# Substitutions in a nanobody against a Caballeronia DUF3331 protein

The target was a DUF3331 domain-containing protein from Caballeronia, and the sequence used may represent just one domain of it.

Target sequence: MGPAANGHVSITIRERLTSRTASVSWSDSQLGCFAEQVWSLGRARVEDVCSISGEHIARGDPVFRPRKMRPPAINERSVIAAHHVLDAPLAE

Starting nanobody (VHH): EVQLVESGGGLVQAGGSLRLFCAASGFTFSSYSMAWLRQAPGKRREWVALIGSGGLTIYADSVKDRFTISRDNAKNTVSLQMNSLKPEDTAIYFCARLSSTEGPLWGQGTQVTVSS

In silico complex, binder last:
């Protein structure tokens, strides 16, 4: 299993926590990593590219992104298309 | 060939209910996440509901608790039950197959019109 679309970013959906949140592992070879970070359902604010698959994301599309935190996470602008969360294995 | 055919649309009064159906063929239906989207005149396409291959669901905030997406893998169908309909729900509704390597594939759509 390799990175989806970006050679220095790796994202794994660990488990779906609720209907609107997921536990996600994120790492970037230059910026650092989160072994576990909560991402939440929202809508894309701008056109973007899915961090897992490289697929196009239109403004308004359902996405998951890191839940807001203080101070802001280094990956606060990262998004993935919502269907990746729905297709991920659930925790035991 | 891959086909998605939507049906069940029509004219309904505000507060009413309608059930949409999507018949899928030409692919392994049970392996794909499916969605309903809608597009009102002059507006951008928007996602309404998603359903994963394992049955987990996500809804847009505007339809949460009013709409229910479901799938029947034996019949290769996706349904959208729409309750408590509002005039702002008026749109062409599309069934879509989701793919990480391709954009969504959807059918011709079915018109839903909600009158006040």
């Amino acid at each position: 299993m390799g990175p989806a679309a970006n050679g220095h970013v790796s994202i794994t959906i660990r488990e779906r926590l609720t209907s609107r949140t997921a536990s996600v592992s994120w790492s970037d070879s230059q910026l650092g990593c989160f072994a576990e970070q909560v991402w939440s359902l929202g809508r894309a604010r701008v056109e973007d590219v899915c961090s897992i698959s490289g697929e196009h994301i239109a403004r308004g599309d359902p996405v998951f992104r890191p839940r807001k935190m203080r101070p802001p996470a280094i990956n606060e602008r990262s998004v993935i298309a919502a269907h990746h969360v729905l297709d991920a294995p659930l925790a035991e | 060939e891959v086909q998605l055919v939507e049906s069940g649309g029509g004219l309904v009064q505000a507060g009413g209910s309608l059930r949409l159906f999507c018949a899928a063929s030409g692919f392994t239906f049970s392996s794909y996440s499916m969605a309903w989207l809608r597009q009102a005149p002059g507006k951008r396409r928007e996602w309404v509901a998603l359903i994963g291959s394992g049955g987990l669901t996500i809804y847009a905030d505007s339809v949460k608790d009013r709409f229910t997406i479901s799938r029947d893998n034996a019949k290769n169908t996706v349904s959208l039950q729409m309750n408590s309909l509002k005039p702002e729900d008026t749109a062409i509704y599309f069934c879509a197959r989701l793919s990480s390597t391709e954009g969504p594939l959807w059918g011709q759509g079915t018109q839903v019109t909600v009158s006040s």

The site combined a helical stretch of the target, carrying H83, L86 and D87, with strand residues such as R16, L41, D61 and P62 and the loop residue R20. The nanobody initially met it through CDR2 and the adjacent framework, with help from S33 in CDR1 and L98 in CDR3. Numbering is sequential along each chain and follows no antibody scheme.

All structures and outcomes here were computed predictions for the binding interface, not measurements. Every substitution was in the binder, and each trial was built on the running best.

## Trial 1: L50V+T57D

Benchmarked against the running best, here the starting design, L50V+T57D ranked lower for predicted binding. In CDR2, L50 had packed against the target's P62, H83 and L86, while T57 made a backbone hydrogen bond to its R16. The variant could not be placed confidently on the target, so neither a shortened hydrophobic side chain nor an added charge could be singled out.

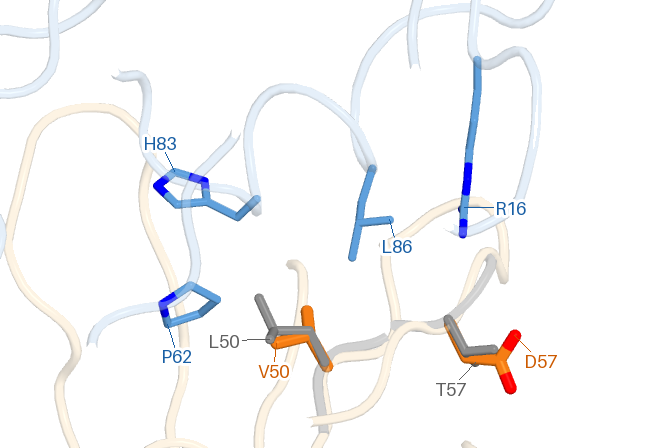
L50V+T57D laid onto the earlier design's pose, with old side chains in gray, new ones in orange and target R16, P62, H83 and L86 in blue. Each close-up shows one of several predicted models, with close polar atoms joined by dashes; a bond that most other predictions lack is treated as absent in the text.

## Trial 2: L50F+I51V+L56F

Against the running best, L50F+I51V+L56F likely lost on binding. Besides L50, this changed two CDR2 residues: I51, which grazed target L86, and L56, which lay against target R16 and L90. No reliable pose emerged. The two aromatic rings may have been too bulky for spaces that leucine had filled.

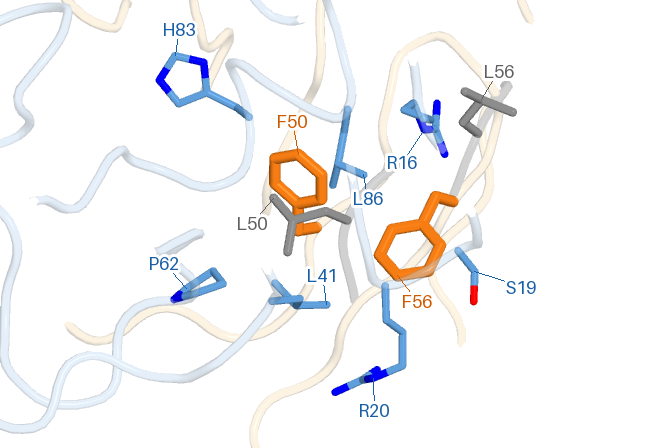
L50F and L56F with target residues including R16, P62, H83 and L86.

## Trial 3: T57A

The T57A variant gained predicted affinity and became the running best. The backbone hydrogen bond to target R16 disappeared, and alanine made no consistent contact in its place. Meanwhile, the binder's L50 exchanged packing on target P62 for packing on A82. I suspect the smaller residue let CDR2 settle more comfortably against the helix, though the contacts alone did not establish that.

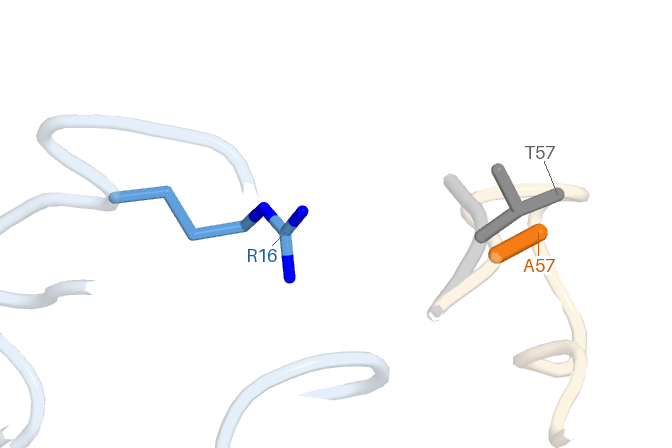
T57A with target R16.

## Trial 4: G52N

Compared with the running best, G52N ranked far lower for predicted binding. G52 in CDR2 had just brushed target L86 and D87, and with asparagine there the complex had no dependable pose. A glycine with little contact can still matter, by leaving room for the target or allowing a backbone conformation that other residues resist.

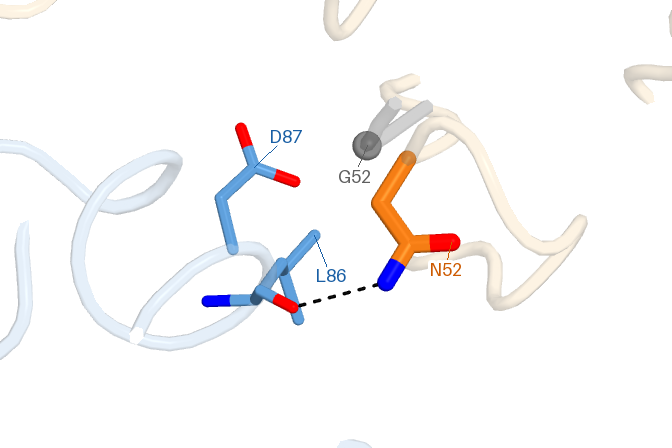
G52N with target L86 and D87.

## Trial 5: L50V

Against the running best, L50V likely lost on binding by a wide margin. L50 had nestled against target A82, H83 and L86, whereas the valine variant found no convincing placement. This time the substitution stood alone. Valine is also hydrophobic, but shorter and branched closer to the backbone, so this patch appeared to need leucine's reach and shape.

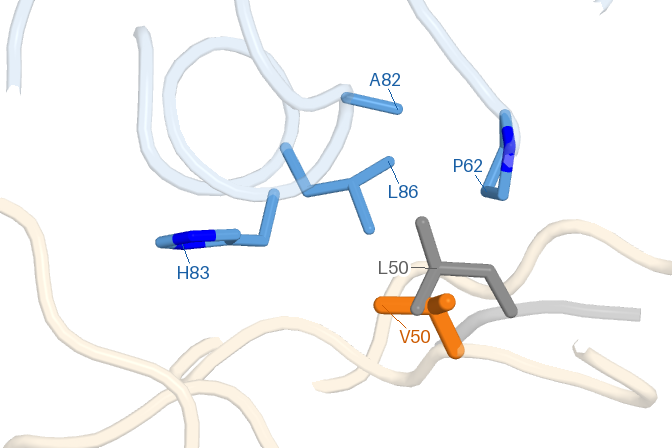
L50V with target P62, A82, H83 and L86.

## Trial 6: S53K+L98V

The S53K+L98V variant gained a great deal of predicted affinity, and both substitutions were carried forward. In CDR2, the binder's S53 had hydrogen-bonded to target D87 through both backbone and side chain. Lysine kept the backbone bond and packed against D87, a plausible match of charges, although no salt bridge was seen.

In CDR3, valine rested on target H83 as leucine had. Elsewhere, the binder's S100 gained a hydrogen bond to target E55, and its W47 lost packing on target D61. The credit could not be divided between the substitutions.

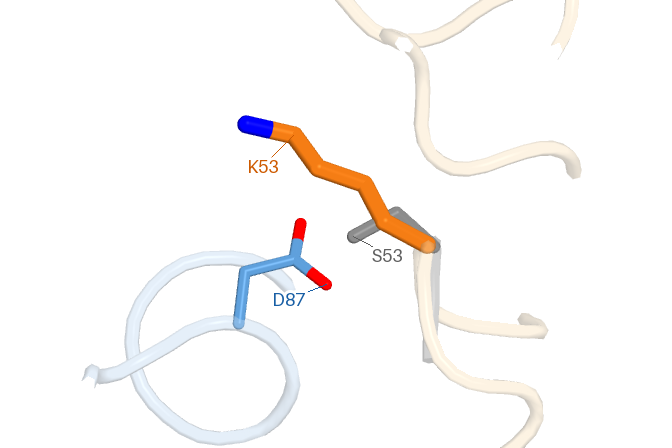
S53K with target D87.

## Trial 7: L50M+I58W+S100L

Benchmarked against the running best, L50M+I58W+S100L ranked much lower for predicted binding. It altered L50 on the target helix, I58 of CDR2 on target L41 and L86, and S100 at target E55. The variant's position was uncertain. Leucine could not supply serine's hydrogen bond, and tryptophan may have crowded the hydrophobic patch, but neither effect was isolated.

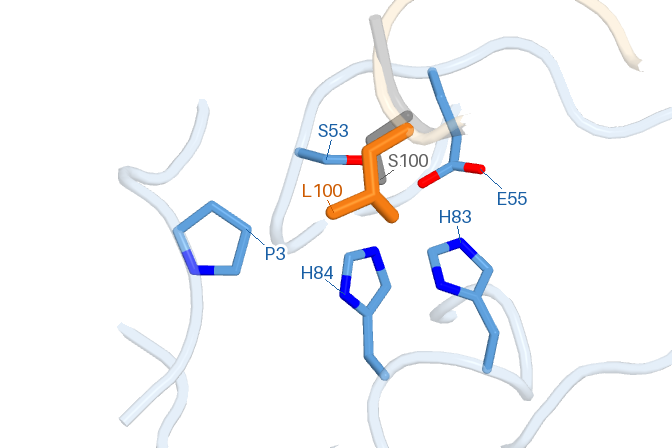
S100L laid onto the earlier design's pose, with target residues including E55, H83 and H84.

## Trial 8: S33R+I58A

Against the running best, S33R+I58A likely lost heavily on binding. S33 had hydrogen-bonded to target D87, and I58 had covered target L41 and L86. No trustworthy pose remained. Arginine suits an aspartate in charge but may have been too long here, while alanine would have left much of the leucine patch uncovered.

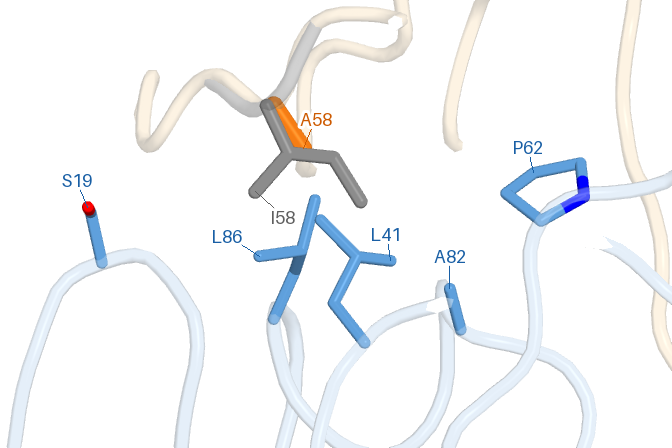
I58A laid onto the earlier design's pose, with target residues including L41 and L86.

## Trial 9: L50F+Y59F+S99Y

The L50F+Y59F+S99Y variant lost much of its predicted affinity. Y59 in CDR2 and S99 in CDR3 had only skimmed target R20 and E55, respectively, whereas L50 was well packed. As in trial 2, a variant carrying F50 could not be positioned reliably. That suggested a poor fit for the ring, although the bulk added at 99 could also have contributed.

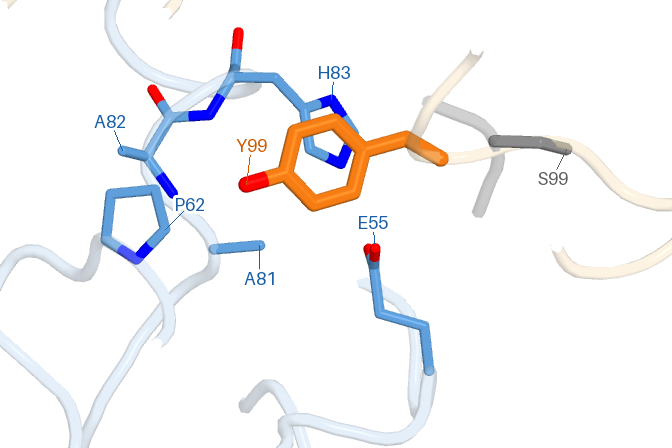
S99Y laid onto the earlier design's pose, with target residues including E55 and H83.

## Trial 10: G52E+L56P+Y59F

Set beside the running best, G52E+L56P+Y59F ranked far lower for predicted binding. G52 had sat beside target L86 and D87, L56 against target R16, and Y59 at the edge of target R20. The model gave no secure pose. Glutamate would bring bulk and negative charge toward D87, and proline could have distorted CDR2, so there was more than one plausible cause.

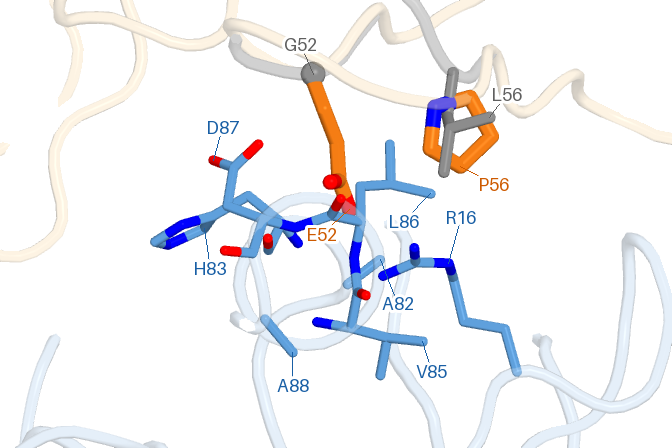
G52E and L56P laid onto the earlier design's pose, with target residues including R16, L86 and D87.

## Trial 11: G52S

Against the running best, G52S likely lost on binding, and by a lot. Serine packed against target L86, which glycine had hardly reached, but the binder's L50 lost its contact with target A82. Together with the asparagine result, this suggested that even a small side chain at 52 disturbed the seating of CDR2 on the helix.

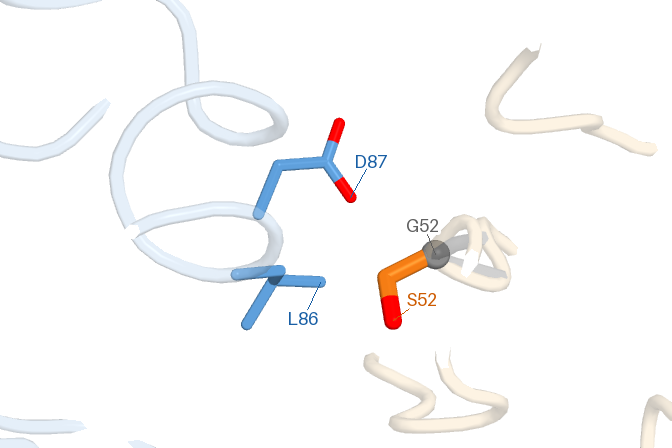
G52S with target L86 and D87.

## Trial 12: I58V+Y59F

The I58V+Y59F variant roughly kept its predicted affinity, leaving the running best unchanged. Valine preserved isoleucine's packing on target L41 and L86. F59 made a backbone hydrogen bond to target R20, which tyrosine had only grazed, and the binder's W47 picked up target L41. These conservative changes were tolerated together, but the added contacts brought no clear benefit.

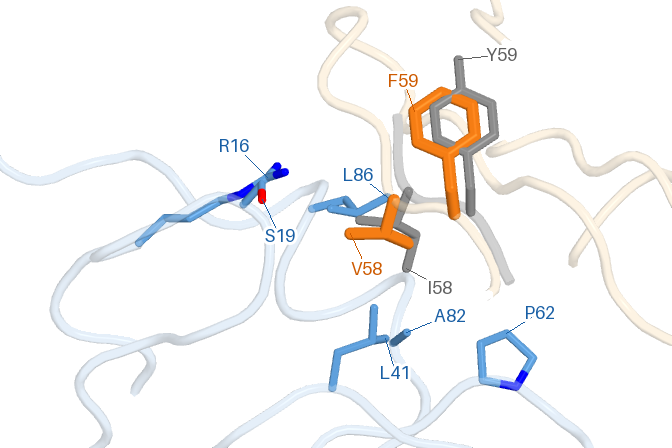
I58V and Y59F with target residues including L41 and L86.

## Trial 13: V98E

Benchmarked against the running best, V98E ranked far lower for predicted binding. Valine had packed against target H83, and glutamate all but lost that contact. Since leucine had also packed there, the histidine seemed to offer a surface for a nonpolar side chain, with little to compensate a carboxylate for shedding its water.

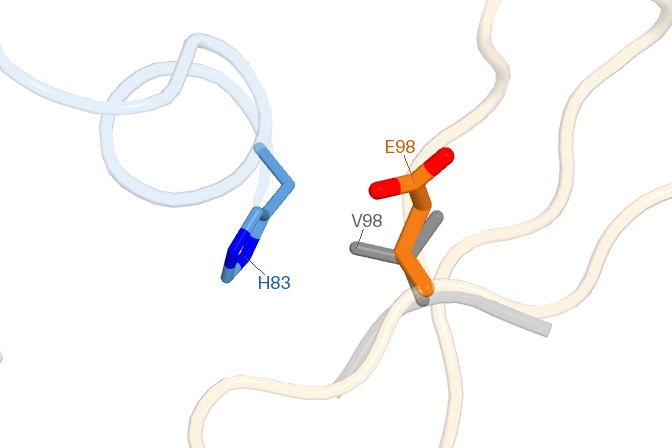
V98E with target H83.

## Trial 14: S100G

Against the running best, S100G likely lost on binding. Serine's hydrogen bond to target E55 gave way to a marginal contact. Removing the hydroxyl was the simplest explanation, though glycine may also have loosened CDR3.

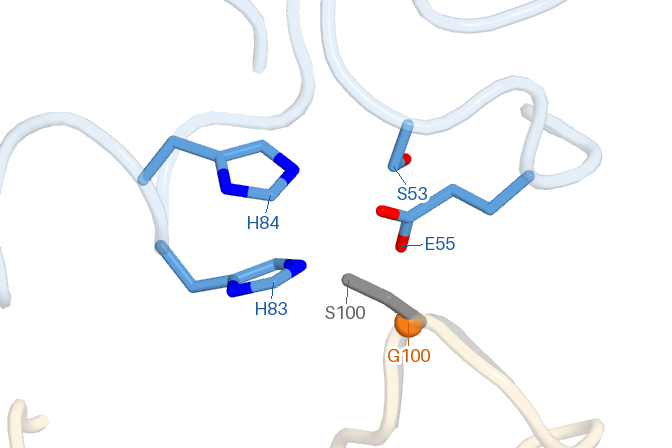
S100G with target S53, E55, H83 and H84.

## Trial 15: I51A+Y59W+S99N

The I51A+Y59W+S99N variant lost predicted affinity. Before and after, positions 51, 59 and 99 made only glancing contact with target L86, R20 and E55, respectively. However, the binder's unchanged S100 lost its hydrogen bond to E55. The effect may therefore have been indirect, and it echoed the loss of that bond in trial 14.

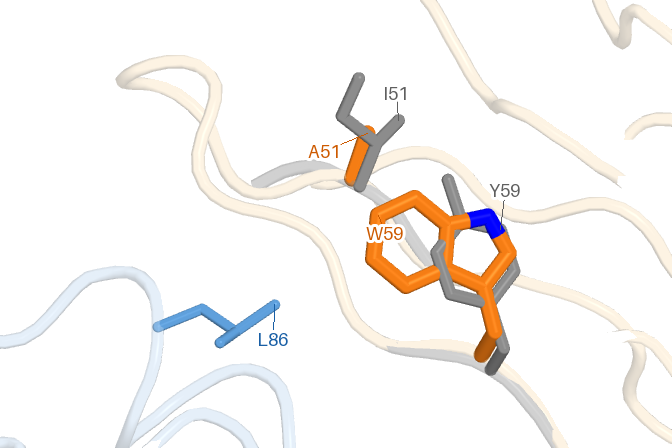
I51A and Y59W with target L86.

## Trial 16: S31G+G103S+P104K

Compared with the running best, S31G+G103S+P104K ranked higher for predicted binding, and all three substitutions were kept. Position 31 in CDR1 and position 103 in CDR3 had no persistent target contact before or after. P104 had none either, but lysine there formed a salt bridge with target D61, and the binder's W47 gained packing on target R43. The new charge pair was the most visible explanation, although changes in loop conformation could have shared in the gain.

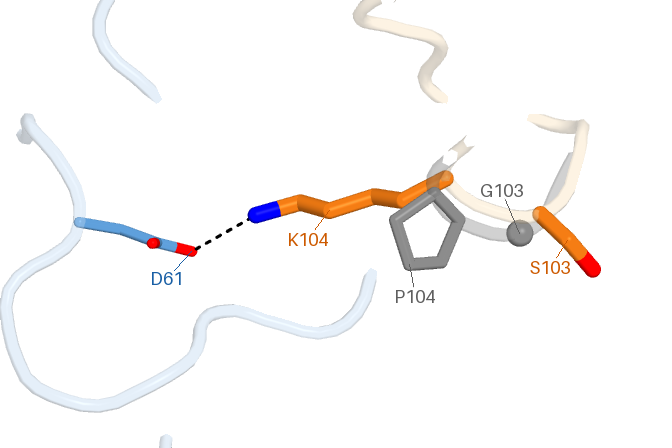
G103S and P104K with target D61.

## Trial 17: Y59P+S100K+T101R

Against the running best, Y59P+S100K+T101R likely lost badly on binding. S100 had by now been hydrogen-bonding to both E55 and H84 of the target, whereas lysine merely brushed target S53 and E55. In CDR3, R101 lost threonine's faint contact with target G2. P59 gained a backbone hydrogen bond to target R20, which did not rescue the variant. Opposite charge at E55 was apparently no replacement for a well-placed hydroxyl, though the other substitutions may have hurt too.

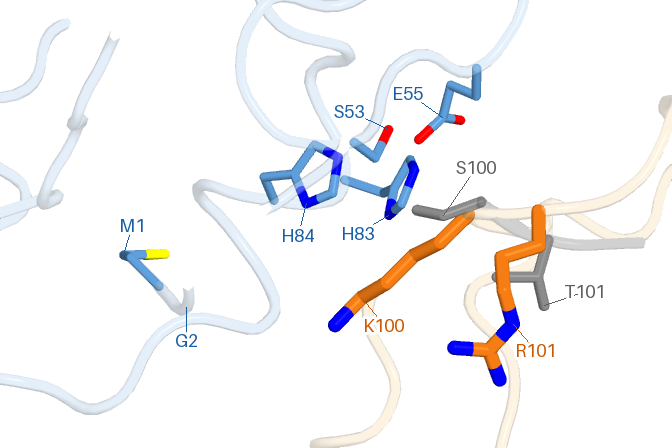
S100K and T101R with target residues including G2, S53, E55 and H84.

## Trial 18: L50R+I58V

The L50R+I58V variant suffered a large drop in predicted affinity. L50 and I58 had packed on either side of a contact with target L86, one also reaching A82 and H83, the other L41. The variant had no credible pose. Because I58V had been tolerated in trial 12, suspicion fell on arginine, a long, charged residue entering a largely nonpolar patch.

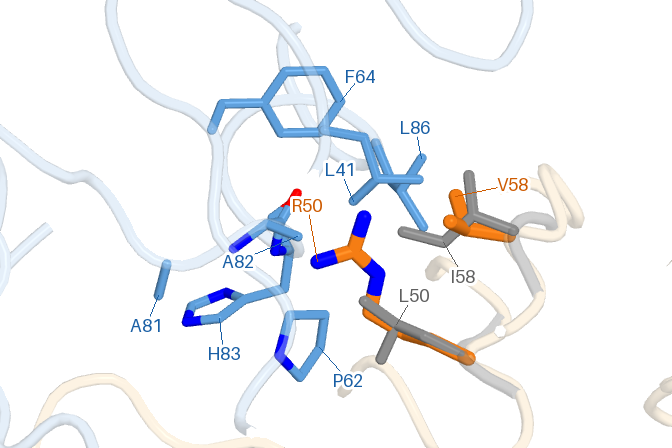
L50R+I58V laid onto the earlier design's pose, with target residues including L41, A82, H83 and L86.

## Trial 19: G54R+V98L+K104M

Benchmarked against the running best, G54R+V98L+K104M ranked much lower for predicted binding. G54 in CDR2 had made no stable contact, V98 had packed on target H83, and K104 had paired with target D61. The variant could not be placed with confidence. Methionine could not keep the salt bridge, but arginine's bulk or the return to leucine may also have mattered.

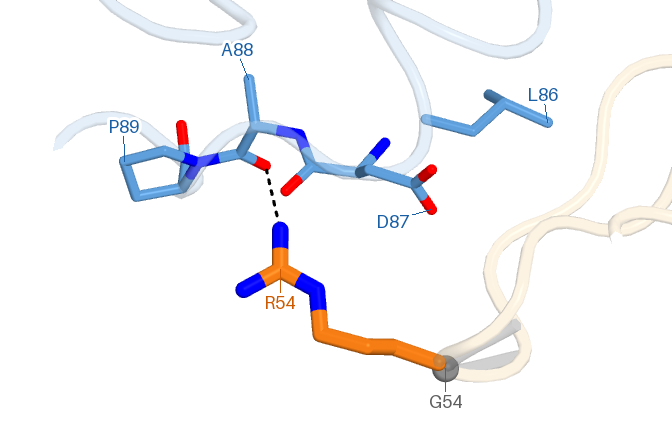
G54R with target L86, D87, A88 and P89.

## The overall best design

The best design came from trial 16 and carried S31G+S53K+T57A+L98V+G103S+P104K. Its modelled interface was confident, and it ranked far above the start for predicted binding.

Final sequence: EVQLVESGGGLVQAGGSLRLFCAASGFTFSGYSMAWLRQAPGKRREWVALIGKGGLAIYADSVKDRFTISRDNAKNTVSLQMNSLKPEDTAIYFCARVSSTESKLWGQGTQVTVSS

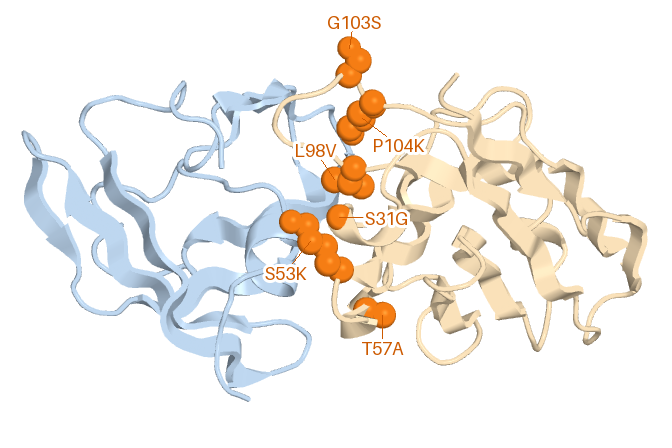
The whole final complex, with the target in pale blue, the binder in pale orange and side chains that differ from the start as orange spheres.

## What this target wants from a binder

The predictions favored closely fitted aliphatic side chains at the center: L50 against target A82, H83 and L86, isoleucine or valine at 58 against target L41 and L86, and V98 against target H83. The binder's W47 extended this packing to target R43 and P62, and its L56 to target R16. The models also preferred glycine at 52 and alanine over threonine at 57.

Around that center, the favored design placed S33 and K53 at target D87, S100 at target E55 and H84, and K104 at target D61, although neither lysine was tested alone. In the framework, the binder's E46 and D61 formed salt bridges with target R43 and R20, respectively.

The predictions argued most directly against shortening L50, adding a side chain at 52, putting an acid at 98 or removing the hydroxyl at 100. Variants with aromatic or charged residues at 50, or with alanine or tryptophan at 58, also fared poorly, though always alongside other substitutions.